# Designing a minibinder for mitochondrial inner membrane protease subunit 2

The target is mitochondrial inner membrane protease subunit 2 from Rhabditomorpha.

Target sequence: MLRFTVRMASSACVAVTMFDVVGHPAVVTGASMAPTLEGSDARWWHRDLVWLTPWGTHKPRVGDVITFVSPREPDKIHIKRVTAVEGEIVRPKHRNELLLVPKGCCWMESDNPVNANDSNIYGPVSRGLMKNRATHVIWPPSRWQRL

Starting binder sequence: KIIIIINIIIRLRRIIKHYKEDDEDLEQWLYYYVEWEVEKEKRKGINKKGYRRKVRIIKRKAKKNLKEIKKKAKKELKKKIIILIISIILLIII

Computed backbone of the complex, before any changes:
Amino acid sequence: MLRFTVRMASSACVAVTMFDVVGHPAVVTGASMAPTLEGSDARWWHRDLVWLTPWGTHKPRVGDVITFVSPREPDKIHIKRVTAVEGEIVRPKHRNELLLVPKGCCWMESDNPVNANDSNIYGPVSRGLMKNRATHVIWPPSRWQRL
Amino acid sequence: KIIIIINIIIRLRRIIKHYKEDDEDLEQWLYYYVEWEVEKEKRKGINKKGYRRKVRIIKRKAKKNLKEIKKKAKKELKKKIIILIISIILLIII
């Protein structure tokens, strides 16, 4: 009895650790990453499913797709692409000035240019706000791709 | 079993280290975020009287949001630590 219970508990701990290390699936919502990610279809089963991993959020690279806490709405999570990392210079939309991306921050932009709610609106995003990196579109199979 | 326990301990140290780094980064980021929002309001061309009020609102809201973010991050950290500690205890019992 005790050994069986301990074996089941140990298996559960291993499973939880694997989720923590490898990542988890998540459904894309919203149109901010179109056409790369489909998340705006009213039919929820047509939305893309992506794989989110905690790896890579502390050393973001240009081109990474990252989920992060909304600076203006702490209850909401955004998914955007890193277009600049710390120490790089960007030209924000709607400004004719160059901006140096501060230490510990990244410049995040939507792949969809229509009404983008990204760093052009709320500025650089701290690594402390970042949650996960999206590595793949894993469903539907026709849209399988590495991000 | 000993190797697995060592890996869990290393993971705990990494999680705590990243939490501390993220917390420091958030404090520095708050300054840049407030300046960004203030500059955005300045470009709208508001008068001096409305400007000071909006700046105060921006600072207050930004601090409130950051406090909420840090609270949630600390809660998540505690959950992760508890799960990993329980995992170690269960492995020792085996």

All structures here are computed, and every effect on binding is a prediction that no experiment has checked.

## Charged positions along the helices

Trial 1 makes three mutations in the binder's first helix: Asp25→Arg, Glu37→Ser and Arg43→Ala. The modelled interface deteriorates, so the starting design remains the reference. The original residues formed salt bridges with target Arg127, Arg72 and Glu97, respectively. Ser37 and Ala43 make no lasting contact, while Arg25 puts a positive charge beside target Arg127. That repulsion is a plausible cause, but the three losses cannot be separated here.

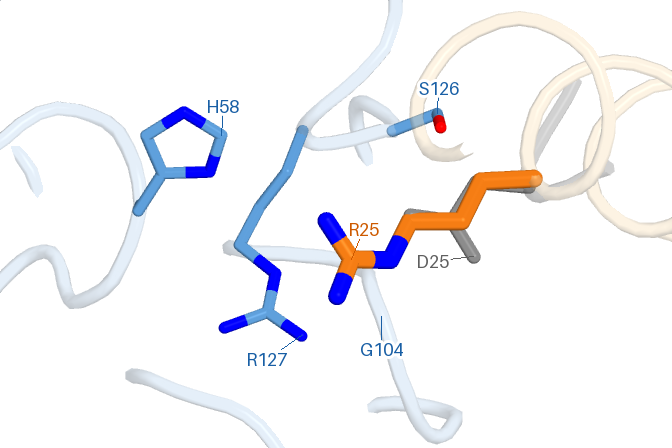
Asp25→Arg near target Ser126 and Arg127, with the old side chain in gray, the new one in orange and target residues in blue. Dashes in these pictures mark polar contacts in a single prediction; the discussion ignores those that don't recur across predictions.

Trial 2 combines Glu39→Thr, Lys72→Arg and Leu84→Ile, and the modelled interface is essentially unchanged. Thr39 still rests against target Arg95, without placing a negative charge near Glu97. The binder's new arginine keeps the salt bridge to target Asp75 and adds a hydrogen bond to the Pro74 backbone. Ile84 gives up a marginal contact with target Thr17. These apparently tidier contacts bring no net gain, and the reference stays.

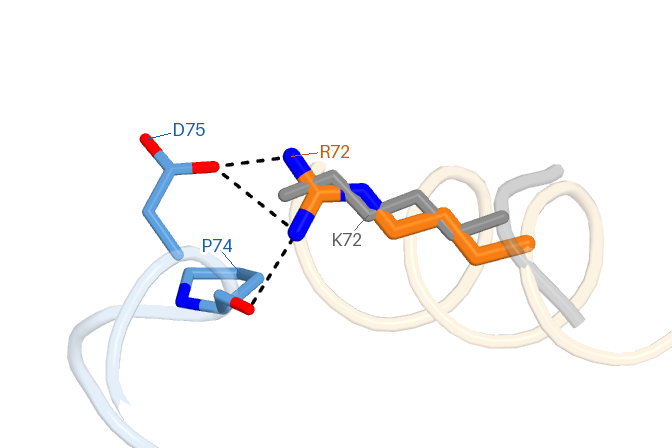
Binder Lys72→Arg beside target Pro74 and Asp75.

With Tyr32→Phe, Glu37→Tyr and Ser87→Asp in trial 3, the modelled interface deteriorates sharply. Phe32 still lies against target Pro102. Tyr37 exchanges the salt bridge to target Arg72 for a hydrogen bond and packing on Tyr122, and Asp87 presses against target Cys13. Elsewhere, binder His18, Asp22 and Trp29 each lose a packing contact. The bulky tyrosine or the charge beside a cysteine may shift the binder, though neither is tested alone.

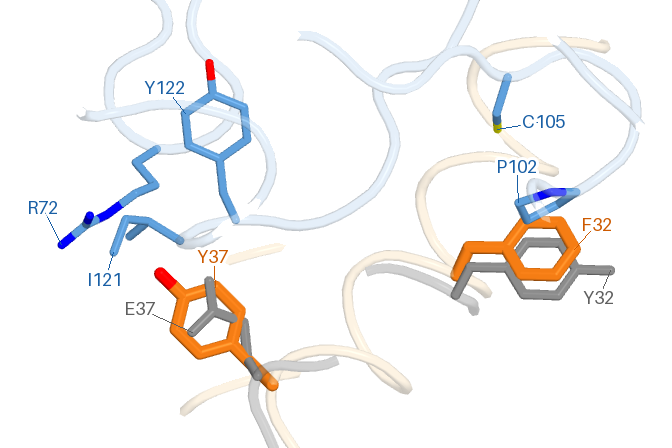
Glu37→Tyr and Tyr32→Phe with target Arg72, Pro102 and Tyr122.

Trial 4 pairs Glu39→Asp with Lys72→Leu, and the modelled interface holds steady. Asp39 gains a salt bridge to target Arg95 but remains near the like-charged Glu97. Leu72 cannot pair with target Asp75 and only grazes Pro74. Either the gain offsets the loss or neither bridge counts for much, as is common for charges exposed to water. Neither mutation is kept.

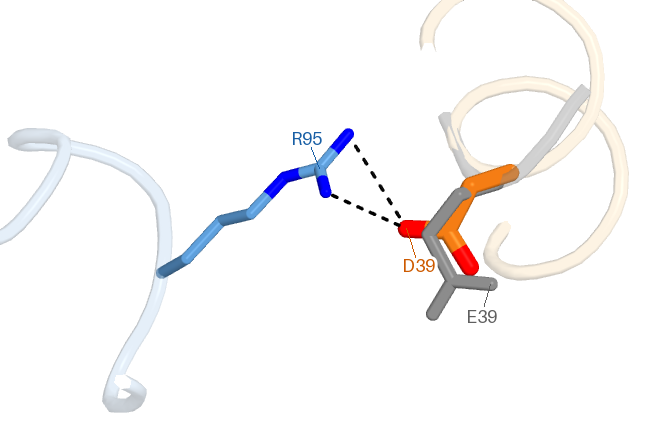
Glu39→Asp next to target Arg95.

## The middle of the first helix and its surroundings

In trial 5, His18→Ser, Trp36→Leu and Leu90→Val are made together. The modelled interface deteriorates. Trp36 was nestled among target Pro92, Arg95, Leu99, Trp107, Ile121, Tyr122 and Gly123, and hydrogen-bonded to the Ile121 backbone. Leucine only skims this pocket, which makes lost packing the likeliest explanation. Ser18 keeps contact with target His58 and adds a hydrogen bond, while Val90 loses target Ala9 and just reaches Ser10.

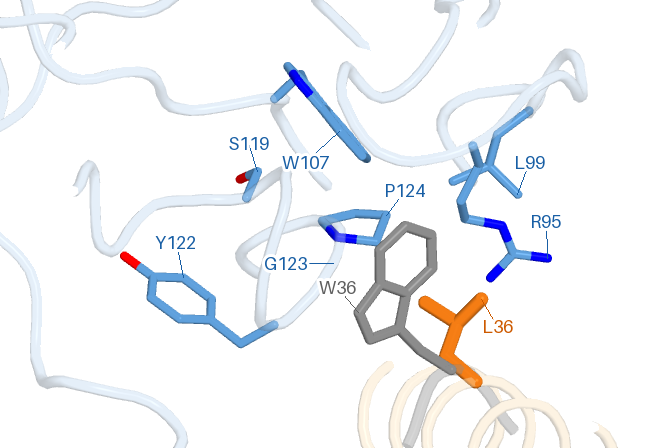
Trp36→Leu among target Arg95, Leu99, Trp107, Tyr122 and Gly123.

Trial 6 brings Asp25→Met, Leu26→Arg and Glu68→Pro, and the modelled interface deteriorates. Met25 contacts target Gly104 and Ser126 but forfeits the Arg127 salt bridge. Arg26 hydrogen-bonds to the backbone of target Gly128, yet loses leucine's hydrophobic contact with Leu129. Pro68 still touches target Pro74, but proline tends to distort helices, and the nearby bridge from binder Lys72 to target Asp75 disappears. Any of the three could contribute.

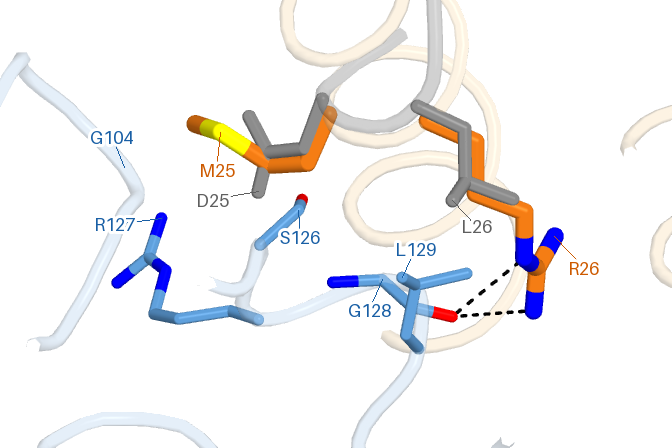
Asp25→Met and Leu26→Arg along target Ser126, Arg127, Gly128 and Leu129.

Asp25→Lys and Tyr32→Leu make up trial 7, in which the modelled interface deteriorates. Leu32 preserves the contact with target Pro102, whereas Lys25 replaces attraction to target Arg127 with like charges side by side. Binder Trp29 also slips off target Cys105, as it did with the other replacements of Asp25. All three accompany a decline, suggesting that the acidic side chain helps hold this stretch in place.

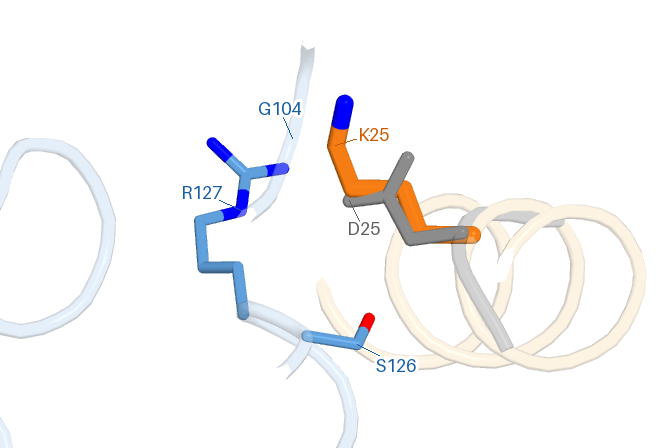
Asp25→Lys near target Gly104, Ser126 and Arg127.

Trial 8 tests Arg43→Ala with Ile94→Val and leaves the modelled interface about where it was. Val94, at the binder's tip, touches target Val6 just as isoleucine did. Ala43 loses both the salt bridge to target Glu97 and the unfavorable closeness to Arg95, which may cancel. This points to the other two mutations as the source of the decline in trial 1. The reference is retained.

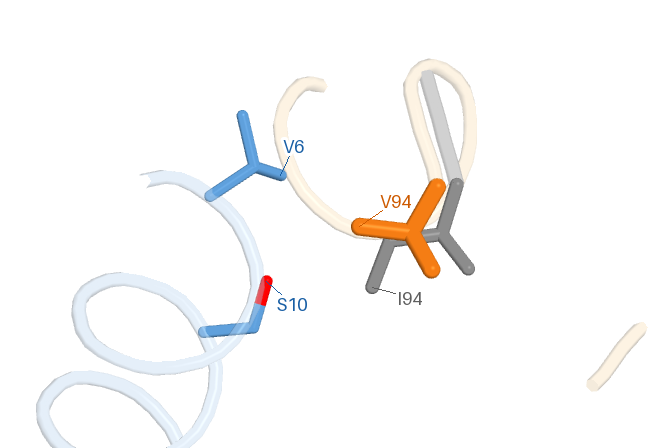
Ile94→Val beside target Val6 and Ser10.

Trial 9 introduces Glu37→Pro, Glu39→Lys and Lys40→Glu. The modelled interface deteriorates severely. Pro37 loses the salt bridge to target Arg72, and Lys39 hardly reaches target Arg95. Glu40 pairs with that arginine but gives up lysine's hydrogen bond to the target Ile121 backbone. Proline has no backbone NH to support a helix, so placing it directly after binder Trp36 is a likely source of harm, although the charge reversals may share the blame.

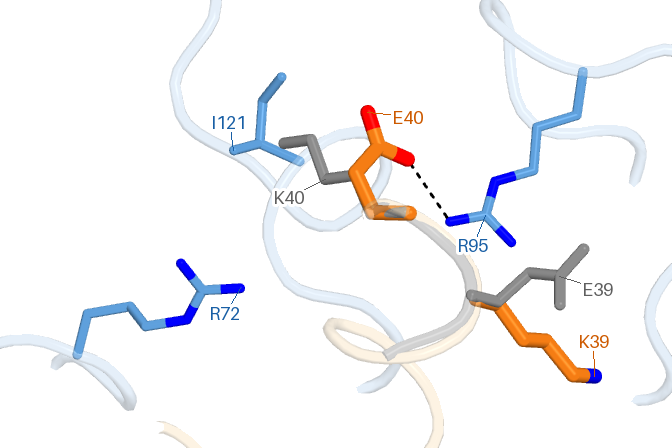
Lys40→Glu and Glu39→Lys with target Arg72, Arg95 and Ile121.

## The binder's C-terminal end

In trial 10, the mutations are Ser87→Gln and Ile94→Asn, and the modelled interface improves. Ser87 scarcely reached target Cys13, whereas the longer glutamine packs against it and hydrogen-bonds to Thr17. Binder Leu90 gains contact with target Ser10, while Asn94 only brushes target Val6. Glutamine's reach and neutral amide seem well suited to this partly polar helix face, though the pair is only tested together. This design becomes the reference.

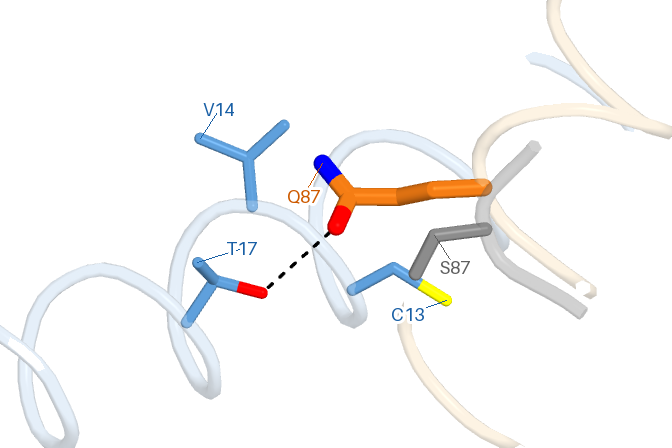
Ser87→Gln facing target Cys13, Val14 and Thr17.

## Contacts with target loops and neighboring helices

Trial 11 applies Asp22→Thr and Leu26→Glu to the new reference, and the modelled interface deteriorates markedly. Asp22 had contacted target His58 and Gly128, and Leu26 had covered Gly128 and Leu129. Neither replacement holds a contact. Binder Trp29 also loses its packing on target Cys105 and its hydrogen bond to the Pro124 backbone. Together with trial 6, this suggests that the patch facing position 26 prefers a hydrophobic side chain to either charge.

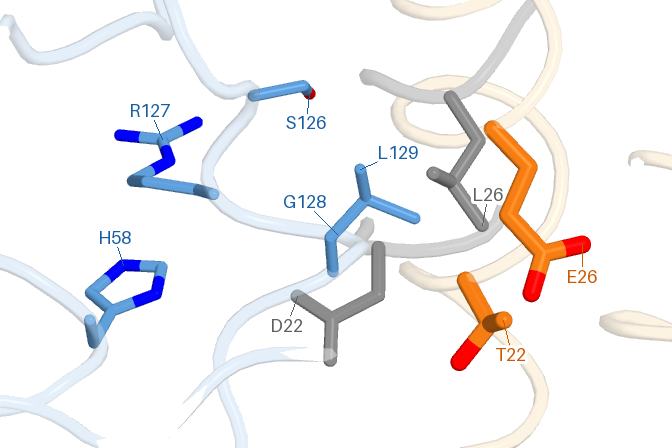
Asp22→Thr and Leu26→Glu near target His58, Gly128 and Leu129.

His18→Gln and Trp36→Phe follow in trial 12, with no appreciable change in the modelled interface. Gln18 stays against target His58 and adds a hydrogen bond. Phe36 cannot supply tryptophan's hydrogen bond to target Ile121, but still packs among Arg95, Trp107 and the stretch from Asn120 to Gly123. A flat aromatic ring apparently fills this pocket in a way leucine does not. The mutations are not adopted.

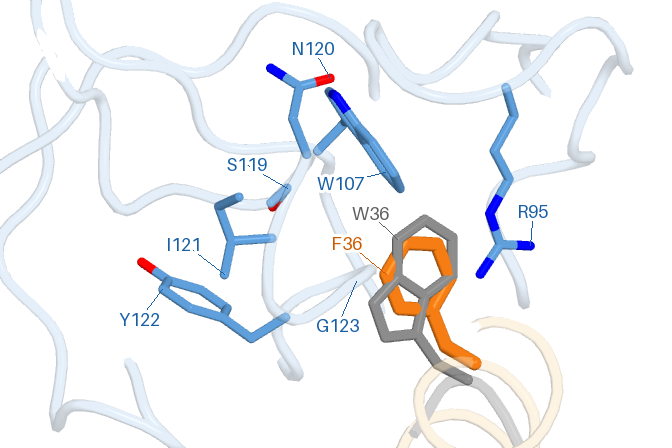
Trp36→Phe among target Arg95, Trp107, Ile121 and Tyr122.

Trial 13 combines Tyr33→His, Glu68→Gln and Lys79→Arg. The modelled interface improves. His33 trades packing on target Pro71 for a hydrogen bond to the Tyr122 backbone. Gln68 keeps touching target Pro74 and hydrogen-bonds to Asp75, an acid better matched by an amide than by glutamate. Arg79 forms a salt bridge with target Asp20, where lysine had no stable partner. Binder Asp22 loses its hydrogen bond to target His58. The credit cannot be divided, and all three mutations enter the reference.

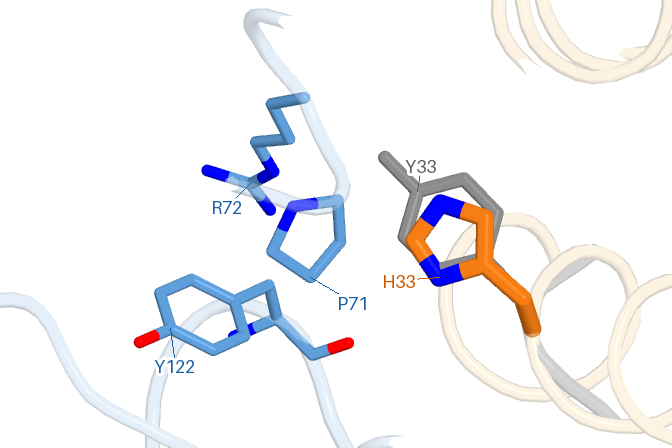
Tyr33→His beside target Pro71, Arg72 and Tyr122.

When trial 14 makes Trp36→Phe and Lys40→Asn, the modelled interface stays level. Phenylalanine again occupies the pocket around target Trp107 and Tyr122. Asn40 preserves the hydrogen bond to the target Ile121 backbone, adds one to Arg95 and removes a positive charge from beside Arg72. Position 40 therefore seems able to do its job with a neutral hydrogen-bond donor. The reference is unaltered.

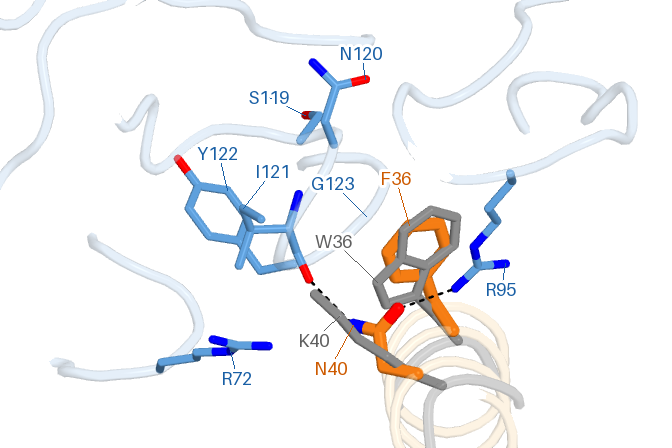
Trp36→Phe and Lys40→Asn with target Arg72, Arg95, Ile121 and Tyr122.

Trial 15 changes the second helix with Lys80→Phe and Ile93→Pro, and the modelled interface deteriorates substantially. Phe80 touches target Asp20 as lysine did, but offers that acid no positive charge. Pro93 loses a faint contact with target Val6 and may fray the helix end, and binder Ile83 comes away from target Val16. These modest contact changes do not fully explain so large a decline.

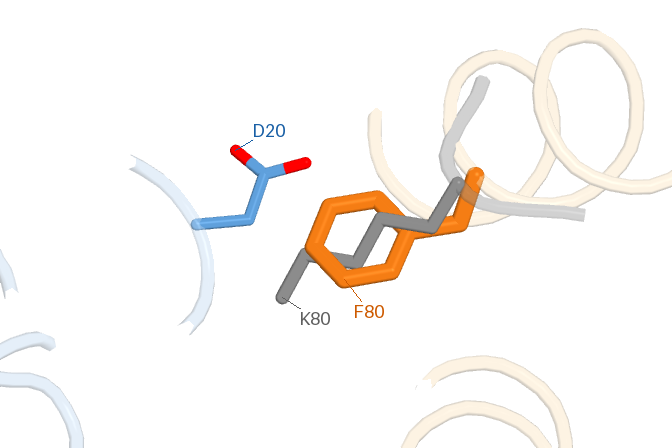
Lys80→Phe against target Asp20.

Trial 16 makes Glu21→Gln, Tyr32→His and Glu37→Met, and the modelled interface neither improves nor deteriorates noticeably. Gln21 just reaches target His58, and His32 keeps the contact with target Pro102. Met37 drops the salt bridge and lightly touches target Arg72, Ile121 and Tyr122. That bridge thus appears dispensable, so its loss alone is unlikely to explain the declines in trials 1, 3 and 9. The reference stands.

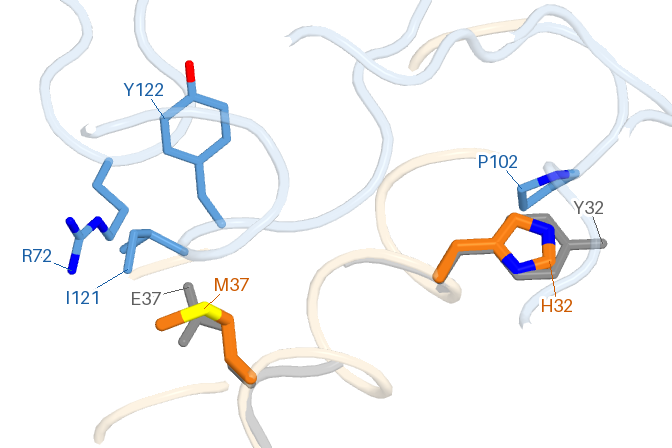
Glu37→Met and Tyr32→His with target Arg72, Pro102, Ile121 and Tyr122.

## The whole interface

The best design comes from trial 13 and carries Tyr33→His, Glu68→Gln, Lys79→Arg, Ser87→Gln and Ile94→Asn. Its modelled interface is confidently predicted and greatly improved over the start.

Final binder sequence: KIIIIINIIIRLRRIIKHYKEDDEDLEQWLYYHVEWEVEKEKRKGINKKGYRRKVRIIKRKAKKNLKQIKKKAKKELKRKIIILIIQIILLIIN

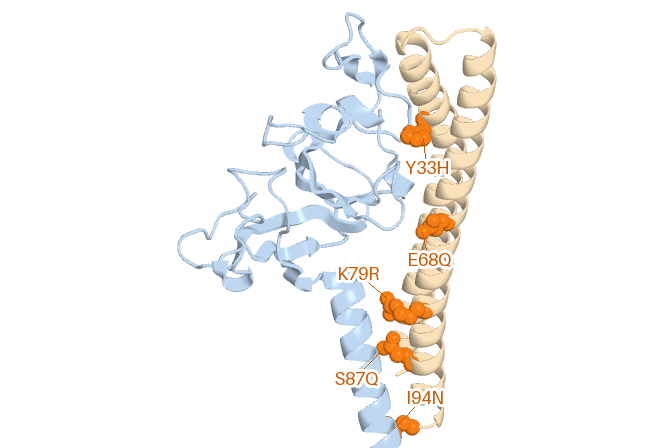
The final complex, with the target in pale blue, the binder in pale orange and side chains that differ from the start as orange spheres.

The predictions favor a first helix with an aromatic residue, tryptophan or phenylalanine, at binder position 36, in the target pocket around Trp107 and Tyr122. They also favor an acid at 25 facing target Arg127 and a hydrophobic residue at 26 against target Leu129. Binder Trp29 is never mutated, but its broad contacts suggest keeping it, and its separation from target Cys105 repeatedly accompanies deterioration.

Around this core, the favored designs give polar target groups suitable partners: binder His33 for the Tyr122 backbone, Gln68 for Asp75, Arg79 for Asp20 and Gln87 for Thr17. These gains come in groups, so their individual worth is uncertain. Binder positions 18, 32, 39, 43 and 72 appear more tolerant, and adding a hydrogen bond or salt bridge does not reliably help.

The predictions argue against a positive charge at binder position 25, either charge at 26, leucine at 36 and proline in the helices. More tentatively, they disfavor aspartate at 87 and replacing Lys80 with an aromatic ring beside target Asp20.